# Exploring side-chain replacements in a minibinder for a GntR family regulator

The target is a GntR family transcriptional regulator from Rhodospirillales.

Target sequence: MTTTLNRQTMSSGLTALLRDAILNGQIAEGTQLRQDALARQYEVSRIPVREALRQLEAEGLIIGHAHRSSVVASLSLSEITEIFEIRSILEPHLLRRSLIHLSTADFDRAESVLDAYDAALDAGDMARWGELNWVFHQMLLEPAERPQTMAIVDGLRRRVDRYTRLQINLTDGARKSRLEHRAILAKARAGAVEDCAAMVRDHILGAAGDLTGFLRDNYGKA

Starting binder sequence: EEKKYHKANLKYVDKDGNVLDEDTIYVELIVDDDGDLRVLFYDDRDDLGDDDLDIPDVDVDIPVDGPDDYVDDEDIVMYVLIKLLK

Predicted complex (target, then binder):
Amino acid sequence: MTTTLNRQTMSSGLTALLRDAILNGQIAEGTQLRQDALARQYEVSRIPVREALRQLEAEGLIIGHAHRSSVVASLSLSEITEIFEIRSILEPHLLRRSLIHLSTADFDRAESVLDAYDAALDAGDMARWGELNWVFHQMLLEPAERPQTMAIVDGLRRRVDRYTRLQINLTDGARKSRLEHRAILAKARAGAVEDCAAMVRDHILGAAGDLTGFLRDNYGKA
Amino acid sequence: EEKKYHKANLKYVDKDGNVLDEDTIYVELIVDDDGDLRVLFYDDRDDLGDDDLDIPDVDVDIPVDGPDDYVDDEDIVMYVLIKLLK
Repeated sequence: MTTTLNRQTMSSGLTALLRDAILNGQIAEGTQLRQDALARQYEVSRIPVREALRQLEAEGLIIGHAHRSSVVASLSLSEITEIFEIRSILEPHLLRRSLIHLSTADFDRAESVLDAYDAALDAGDMARWGELNWVFHQMLLEPAERPQTMAIVDGLRRRVDRYTRLQINLTDGARKSRLEHRAILAKARAGAVEDCAAMVRDHILGAAGDLTGFLRDNYGKA
Repeated sequence: EEKKYHKANLKYVDKDGNVLDEDTIYVELIVDDDGDLRVLFYDDRDDLGDDDLDIPDVDVDIPVDGPDDYVDDEDIVMYVLIKLLK
């Protein structure tokens, strides 16, 4: 009822926007309008997009059915391995530089983030625990005051974010990550810089090995 | 080069368990000669180009915050892979 009304309102609004763009020449007549591109552009689900495109086709403003072209999503095991290897070098380096700037209050805040992370894992809230995993590692690394290195690491972490989510879901990653996070934080509090850095390296490499091993062993089941 | 196909029946589900939207996609899983996985994602059975394929179904819940929530195609693939491999 409410959902149906909201969806129709979205569909008619999108139809009007696209109709105007076609009639004004902003979109050339005969242009292939892709469902996935429009959904991304207007930040809506695919259903109001599909409904709008059907209406425009019925009005004769577009030719043929608007289909998603084939979409390529790659899970390159070699790329995953290489990115995690780079992270295993750079993140412990940042950590060594960062730890001398962290206070008891910083560690307390990091611990609160881990409490929330563990709760999000227990709740199955992937968006939330994914974000909290990011926040925890950022808190430990950013005080290194190495903005060029941090930008590289952030970019790499964004590229592999979905692989981390796969690892946590497909392997024993949820249990291992909460144990490893607490061990890393304990070493950081103790000022055991080299032990902490080694734990971070092993945490990163272990996640990659678990994921790539699982995928190699189990992909044929799919 | 090894290929497998699945018909993914998607349900977009909010925090309260309400199904806000449904969709059907076709997923082609390819392992290339180097052992890398490629996942191709199609709207329509006809896009696969082989009318005789026997394509097994998989039911996949996609969590969303509300009816206007955007879900990236790569995240959809992730949810499908979790369902297929878990």

Every structure and outcome here comes from computed predictions rather than from measurement.

## F41M and L85F

The binder's Phe41 pairs its strand backbone with target Val71, while its helical Leu85 rests against target Leu170, Phe214 and Ala222. What happens with methionine at 41 and phenylalanine at 85?

Computed binding goes up, and this mutant becomes the running best. Met41 touches target Arg46, and Phe85 keeps the leucine's partners while adding target Asn218 and Tyr219. The ring may fill this largely hydrophobic patch better, though either replacement could be responsible.

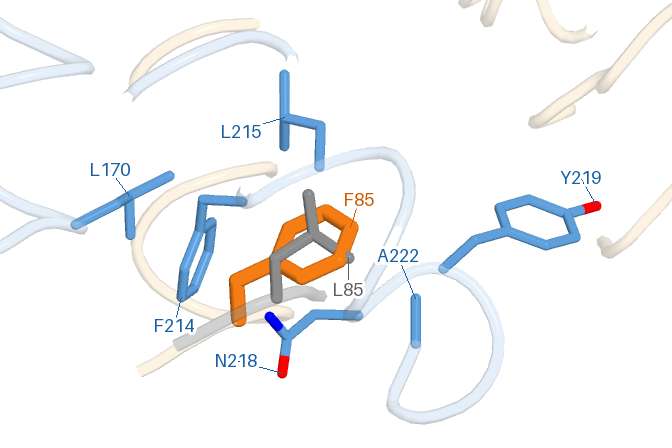
L85F, with the old side chain in gray, the new in orange, and target residues including Leu170, Phe214 and Tyr219 in blue. Each close-up shows one of several predicted models, with close polar atoms joined by dashes; the text follows the consensus of the predictions, so the two can differ.

## L81V

Leu81, in the binder's helix, only grazes target Leu75, Leu166 and Leu170. Does shortening it to valine matter?

The replacement is predicted to impair binding. Val81 makes no lasting target contact, and the binder sits differently. Valine's shorter reach and weaker preference for helices may both contribute.

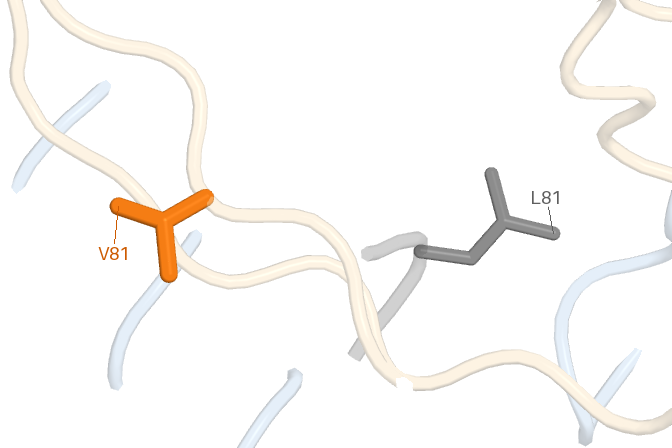
L81V, with the old binder superimposed on the new pose and no target residue near enough to draw.

## L40I and F85Y

The binder's strand residue Leu40 touches target Val71, and its Phe85 lies against target Leu170, Phe214 and their neighbors. How do isoleucine and tyrosine fare in their places?

Computed binding goes down. The mutant cannot be placed reliably on the target, so contacts cannot tell us which replacement is responsible.

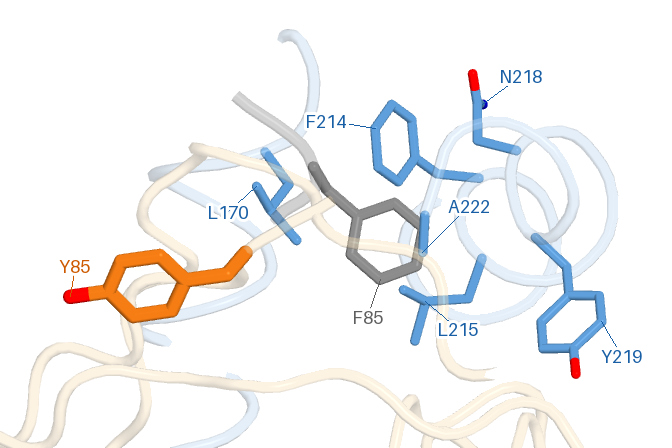
F85Y, overlaid on the earlier pose beside target Leu170, Phe214 and Tyr219.

## E2F and I82G

Glu2, in the binder's first strand, has no consistent partner, whereas its helical Ile82 meets target Leu166 and Asn169. What follows from phenylalanine at 2 and glycine at 82?

The pair is predicted to impair binding severely, and no dependable pose emerges. Glycine removes a packing side chain and tends to loosen helices, a plausible cause, although E2F is not tested separately.

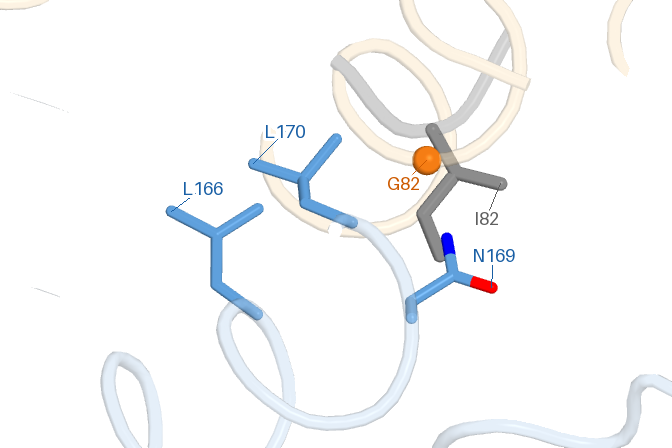
I82G with target Leu166, Asn169 and Leu170.

## D72G and F85H

The binder's loop residue Asp72 forms a salt bridge with target Arg162, and its Phe85 sits by target Leu170 and Phe214. What if they become glycine and histidine?

Computed binding drops steeply, leaving the arrangement of the complex uncertain. Removing the charge pair could be costly, as could putting a more polar ring in a hydrophobic patch.

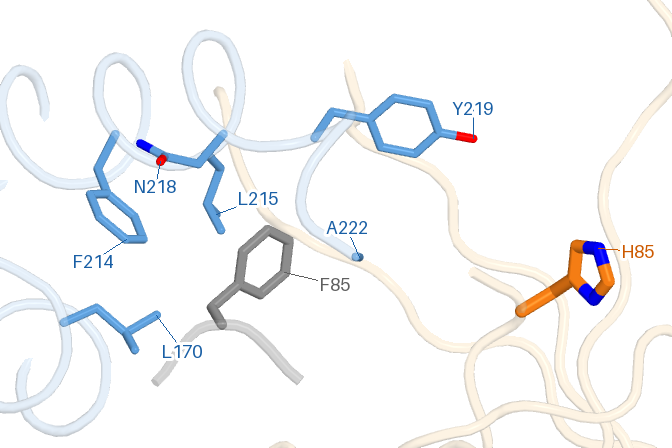
F85H, overlaid on the earlier pose near target Leu170, Phe214 and Leu215.

## V31L

Val31, in the binder's second strand, leans on target Tyr219. Does lengthening it to leucine matter?

This replacement is predicted to improve binding and joins the running best. Leu31 still meets Tyr219, while binder Leu37 gains a backbone hydrogen bond with target Leu77, and binder Arg38 and Tyr42 reach target Ser76 and Ser70. The longer side chain may help the neighboring strand settle against the target.

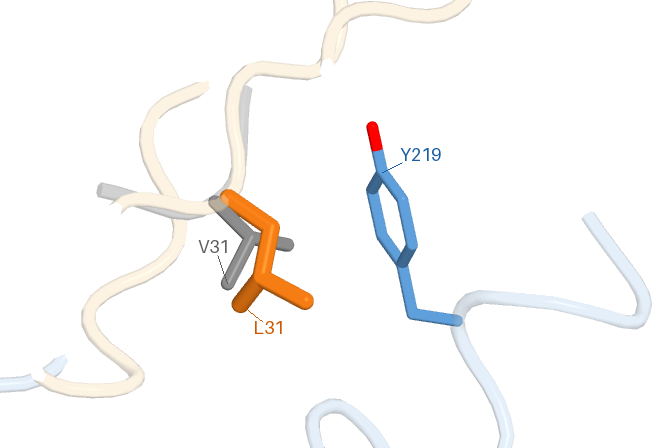
V31L beside target Tyr219.

## D43E and F85Q

The binder's loop residue Asp43 brushes target Gln35, Arg46, Arg50 and Ser69, while its Phe85 nestles among target residues including Leu170, Phe214 and Leu215. How do glutamate at 43 and glutamine at 85 compare?

Computed binding falls sharply, with no trustworthy pose to inspect. Since D43E preserves the charge, losing the aromatic ring seems the likelier cause, but the effects are not separated.

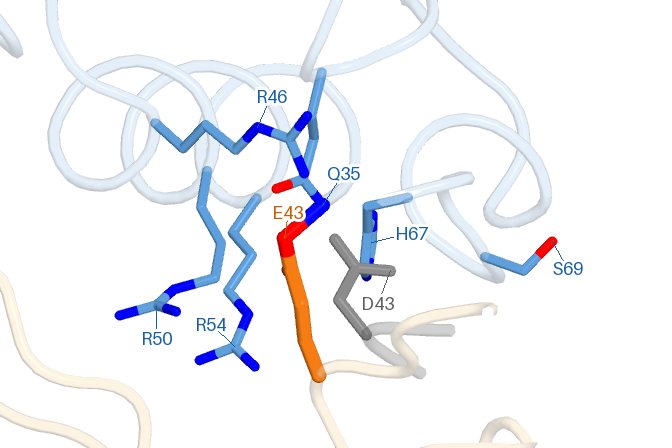
D43E among target residues including Gln35, Arg46 and Arg50.

## L37I and V77L

The binder's Leu37 pairs its strand backbone with target Leu77 and also touches target Leu215 and Tyr219. In the binder's helix, Val77 contacts target Ala73. What do isoleucine at 37 and leucine at 77 do?

Together they are predicted to improve binding greatly, and both enter the running best. Ile37 keeps the old contacts and adds target Arg216, while the binder's new Leu77 spans target Ala73 and Ser74. A closer hydrophobic fit at either site could explain the gain.

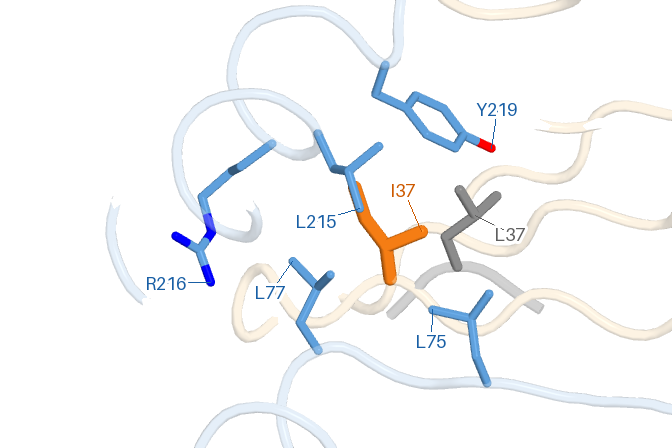
L37I with target Leu75, Leu77, Leu215, Arg216 and Tyr219.

## F85Y

Binder Phe85 now touches target Leu170, Phe214, Leu215, Asn218 and Ala222. What does tyrosine do here on its own?

Computed binding goes down. Tyr85 keeps those partners, adds target Tyr219 and hydrogen bonds to the backbone of target Leu215, but elsewhere binder Leu29 and Tyr70 lose contact with target Tyr219 and Arg40. The new bond may not repay the cost of taking a hydroxyl out of water.

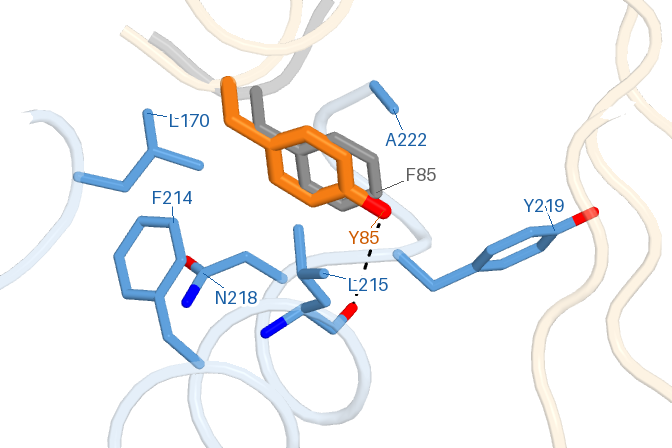
F85Y with target residues including Leu170, Phe214 and Leu215.

## L40F

Binder Leu40 lies against target Val71. How does a phenylalanine ring fare on this strand?

Computed binding is essentially unchanged, so the running best keeps leucine. Phe40 touches target Ser74 as well as Val71, which suggests there is room for bulk here but little reward for it.

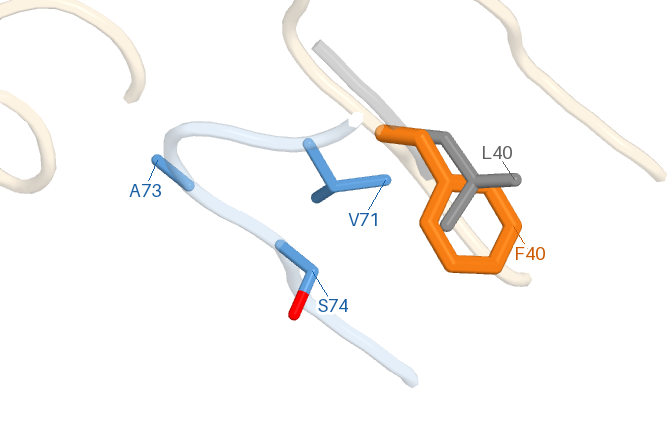
L40F beside target Val71, Ala73 and Ser74.

## K4F and L77Q

Lys4, in the binder's first strand, hydrogen bonds to the backbone of target Tyr219 and Gly220, and binder Leu77 covers target Ala73 and Ser74. What if they become phenylalanine and glutamine?

The mutant is predicted to impair binding strongly. Phe4 touches the same residues without the hydrogen bonds, and Gln77 retains only Ala73. Lost polar anchoring and poorer hydrophobic packing may each play a part.

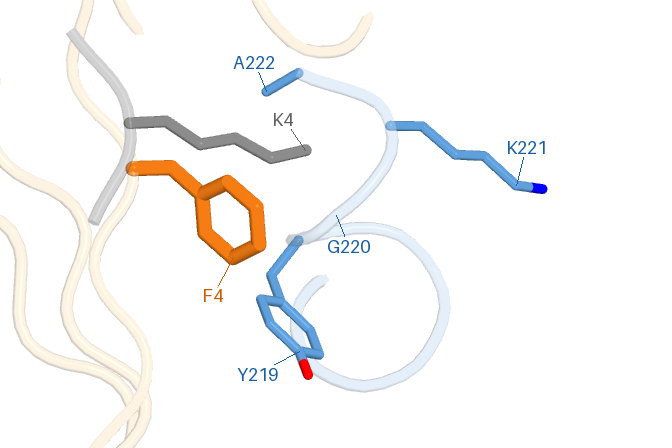
K4F with target Tyr219, Gly220, Lys221 and Ala222.

## Y12Q and L31R

On the binder's strands, Tyr12 skims target Arg46 and Leu31 rests on target Tyr219. What comes of glutamine at 12 and arginine at 31?

Computed binding stays about level, and neither replacement is kept. Gln12 has no persistent partner, while Arg31 still meets Tyr219. Arginine's long hydrocarbon stem may stand in for leucine.

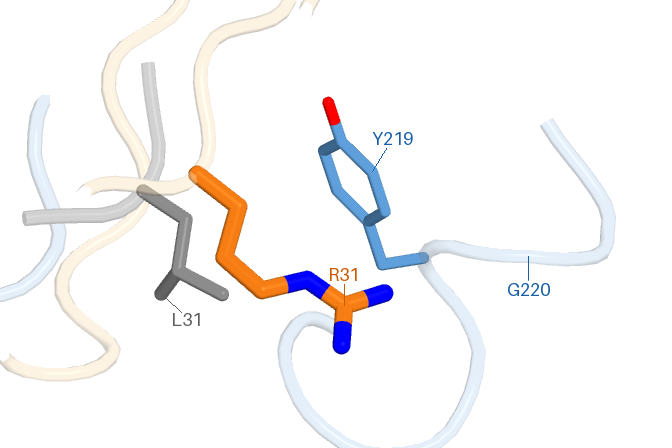
L31R beside target Tyr219 and Gly220.

## L29W and L31M

The binder's Leu29 and Leu31 share a strand and both touch target Tyr219, to which Leu29 also bonds through its backbone. How do tryptophan at 29 and methionine at 31 compare?

They are predicted to impair binding. Both contact Tyr219, and Trp29 reaches target Leu215, but its backbone bond disappears, as do binder Lys4's bonds to target Tyr219 and Gly220. The bulky tryptophan may displace the end of the target chain.

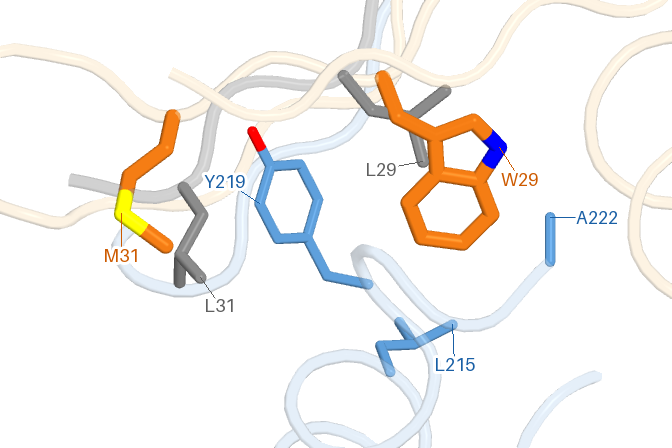
L29W and L31M with target Leu215, Tyr219 and Ala222.

## D73N and L81K

In the binder's helix, Asp73 sits near the like-charged target Asp36 and forms a salt bridge with target Arg46, while Leu81 touches target Leu166. What happens with asparagine at 73 and lysine at 81?

Computed binding goes far down, and the pose becomes unreliable. Asparagine would remove the salt bridge along with the repulsion, and lysine would bring charge to a hydrophobic surface. Either could account for the loss.

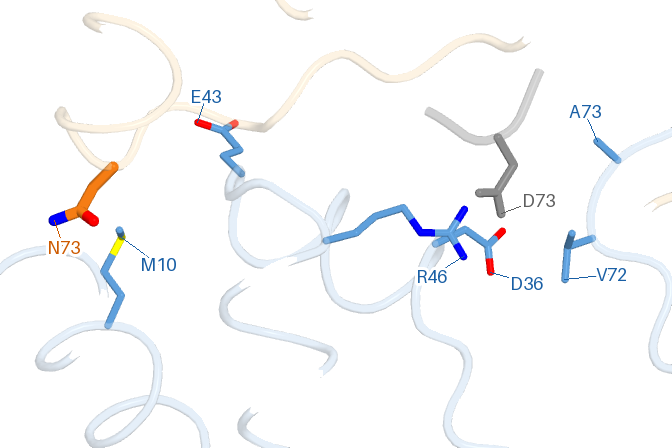
D73N, overlaid on the earlier pose near target Asp36, Arg46 and Val72.

## L29E and D43L

Binder Leu29 lies against target Tyr219, and binder Asp43 now touches target Val72. What if the strand position becomes glutamate and the loop position leucine?

This pair is predicted to impair binding heavily. Both new residues keep those contacts, but binder Lys4 again loses its bonds to target Tyr219 and Gly220. A charge at 29 may disturb that region, and Leu43 may suit the nearby target arginines less than an acid does.

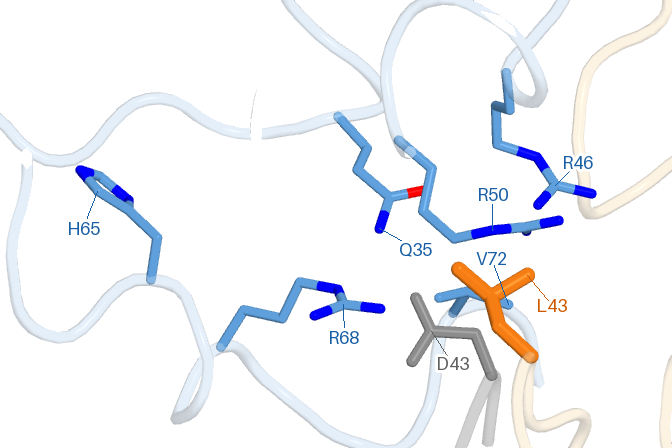
D43L among target residues including Arg46, Arg50 and Val72.

## Y70I

The binder's loop residue Tyr70 contacts target Ala39, Arg40 and Val44, and hydrogen bonds to that arginine. Does a switch to isoleucine matter?

Computed binding hardly moves, and tyrosine stays. Ile70 keeps the same neighbors without the hydrogen bond, suggesting that the bond contributes little.

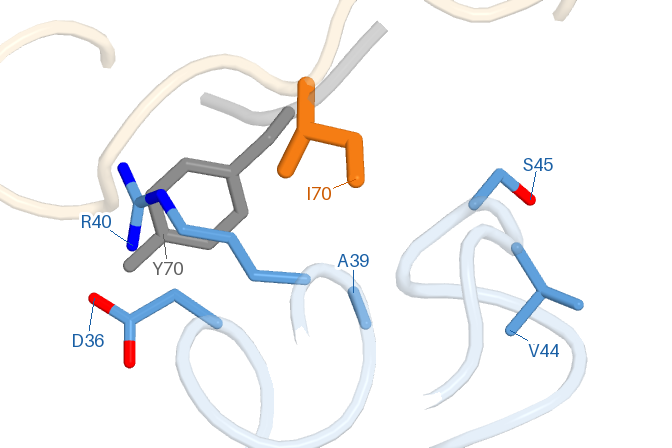
Y70I with target residues including Ala39, Arg40 and Val44.

## M41F and M78I

The binder's Met41 now pairs its backbone with target Val72 and Ala73, and its helical Met78 reaches target Met126, Arg162, Arg165 and Leu166. How do phenylalanine at 41 and isoleucine at 78 fare?

Computed binding goes down by a wide margin. Phe41 keeps the backbone pairing but stops packing against Val72, and Ile78 loses Leu166. Salt bridges also vanish between binder Asp23 and target Arg46, and between binder Asp72 and Asp75 and target Arg162. Flexible methionine may fit one or both sites better than these stiffer shapes.

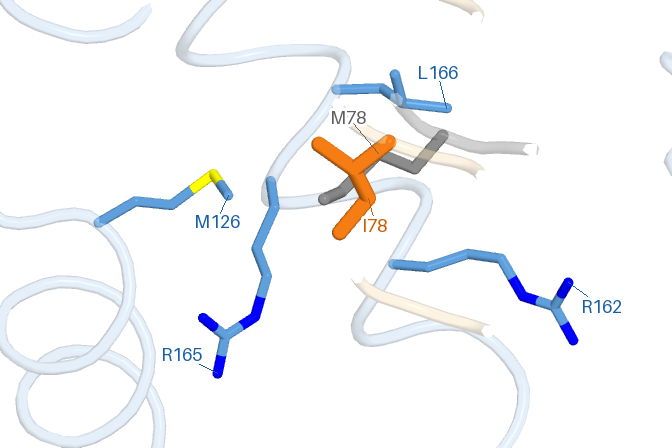
M78I with target Met126, Arg162, Arg165 and Leu166.

## What the predictions favor

The best design overall carries V31L, L37I, F41M, V77L and L85F, and its computed binding is far above that of the start.

Final binder sequence: EEKKYHKANLKYVDKDGNVLDEDTIYVELILDDDGDIRVLMYDDRDDLGDDDLDIPDVDVDIPVDGPDDYVDDEDILMYVLIKLFK

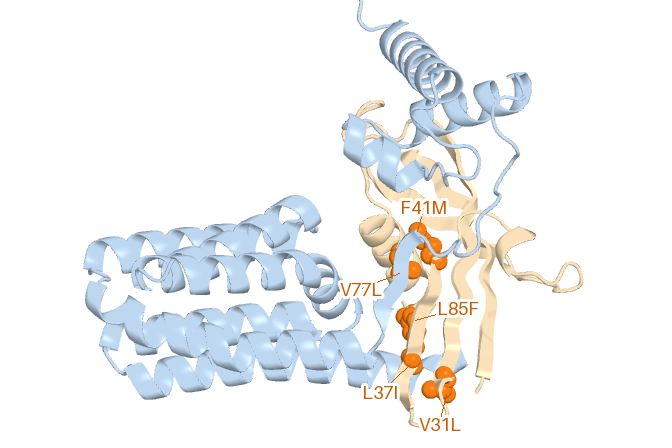
The final complex, with the target in pale blue, the binder in pale orange and the side chains that differ from the start as orange spheres.

The predictions favor a binder strand whose positions 37, 39 and 41 pair by backbone hydrogen bonds with the target stretch from Val72 to Leu77. Alongside it, they favor a hydrophobic helix face: binder Leu77 against target Ala73 and Ser74, binder Met78, Leu81 and Ile82 around target Leu166, and binder Phe85 against target Leu170 and Phe214.

Around target Tyr219, the preferred binder has Leu29, Ile37, a side chain longer than valine at 31, and Lys4 to bond with the target backbone. Its aspartates at 23, 72, 73 and 75 complement the target's arginines. Binder positions 12, 40 and 70 appear more tolerant.

The predictions disfavor valine at binder position 81 and even an added hydroxyl at 85. Paired replacements suggest, less firmly, avoiding polar residues or glycine on the hydrophobic helix face, bulk or negative charge at 29, the loss of Lys4, and stiffer substitutes for Met41 and Met78.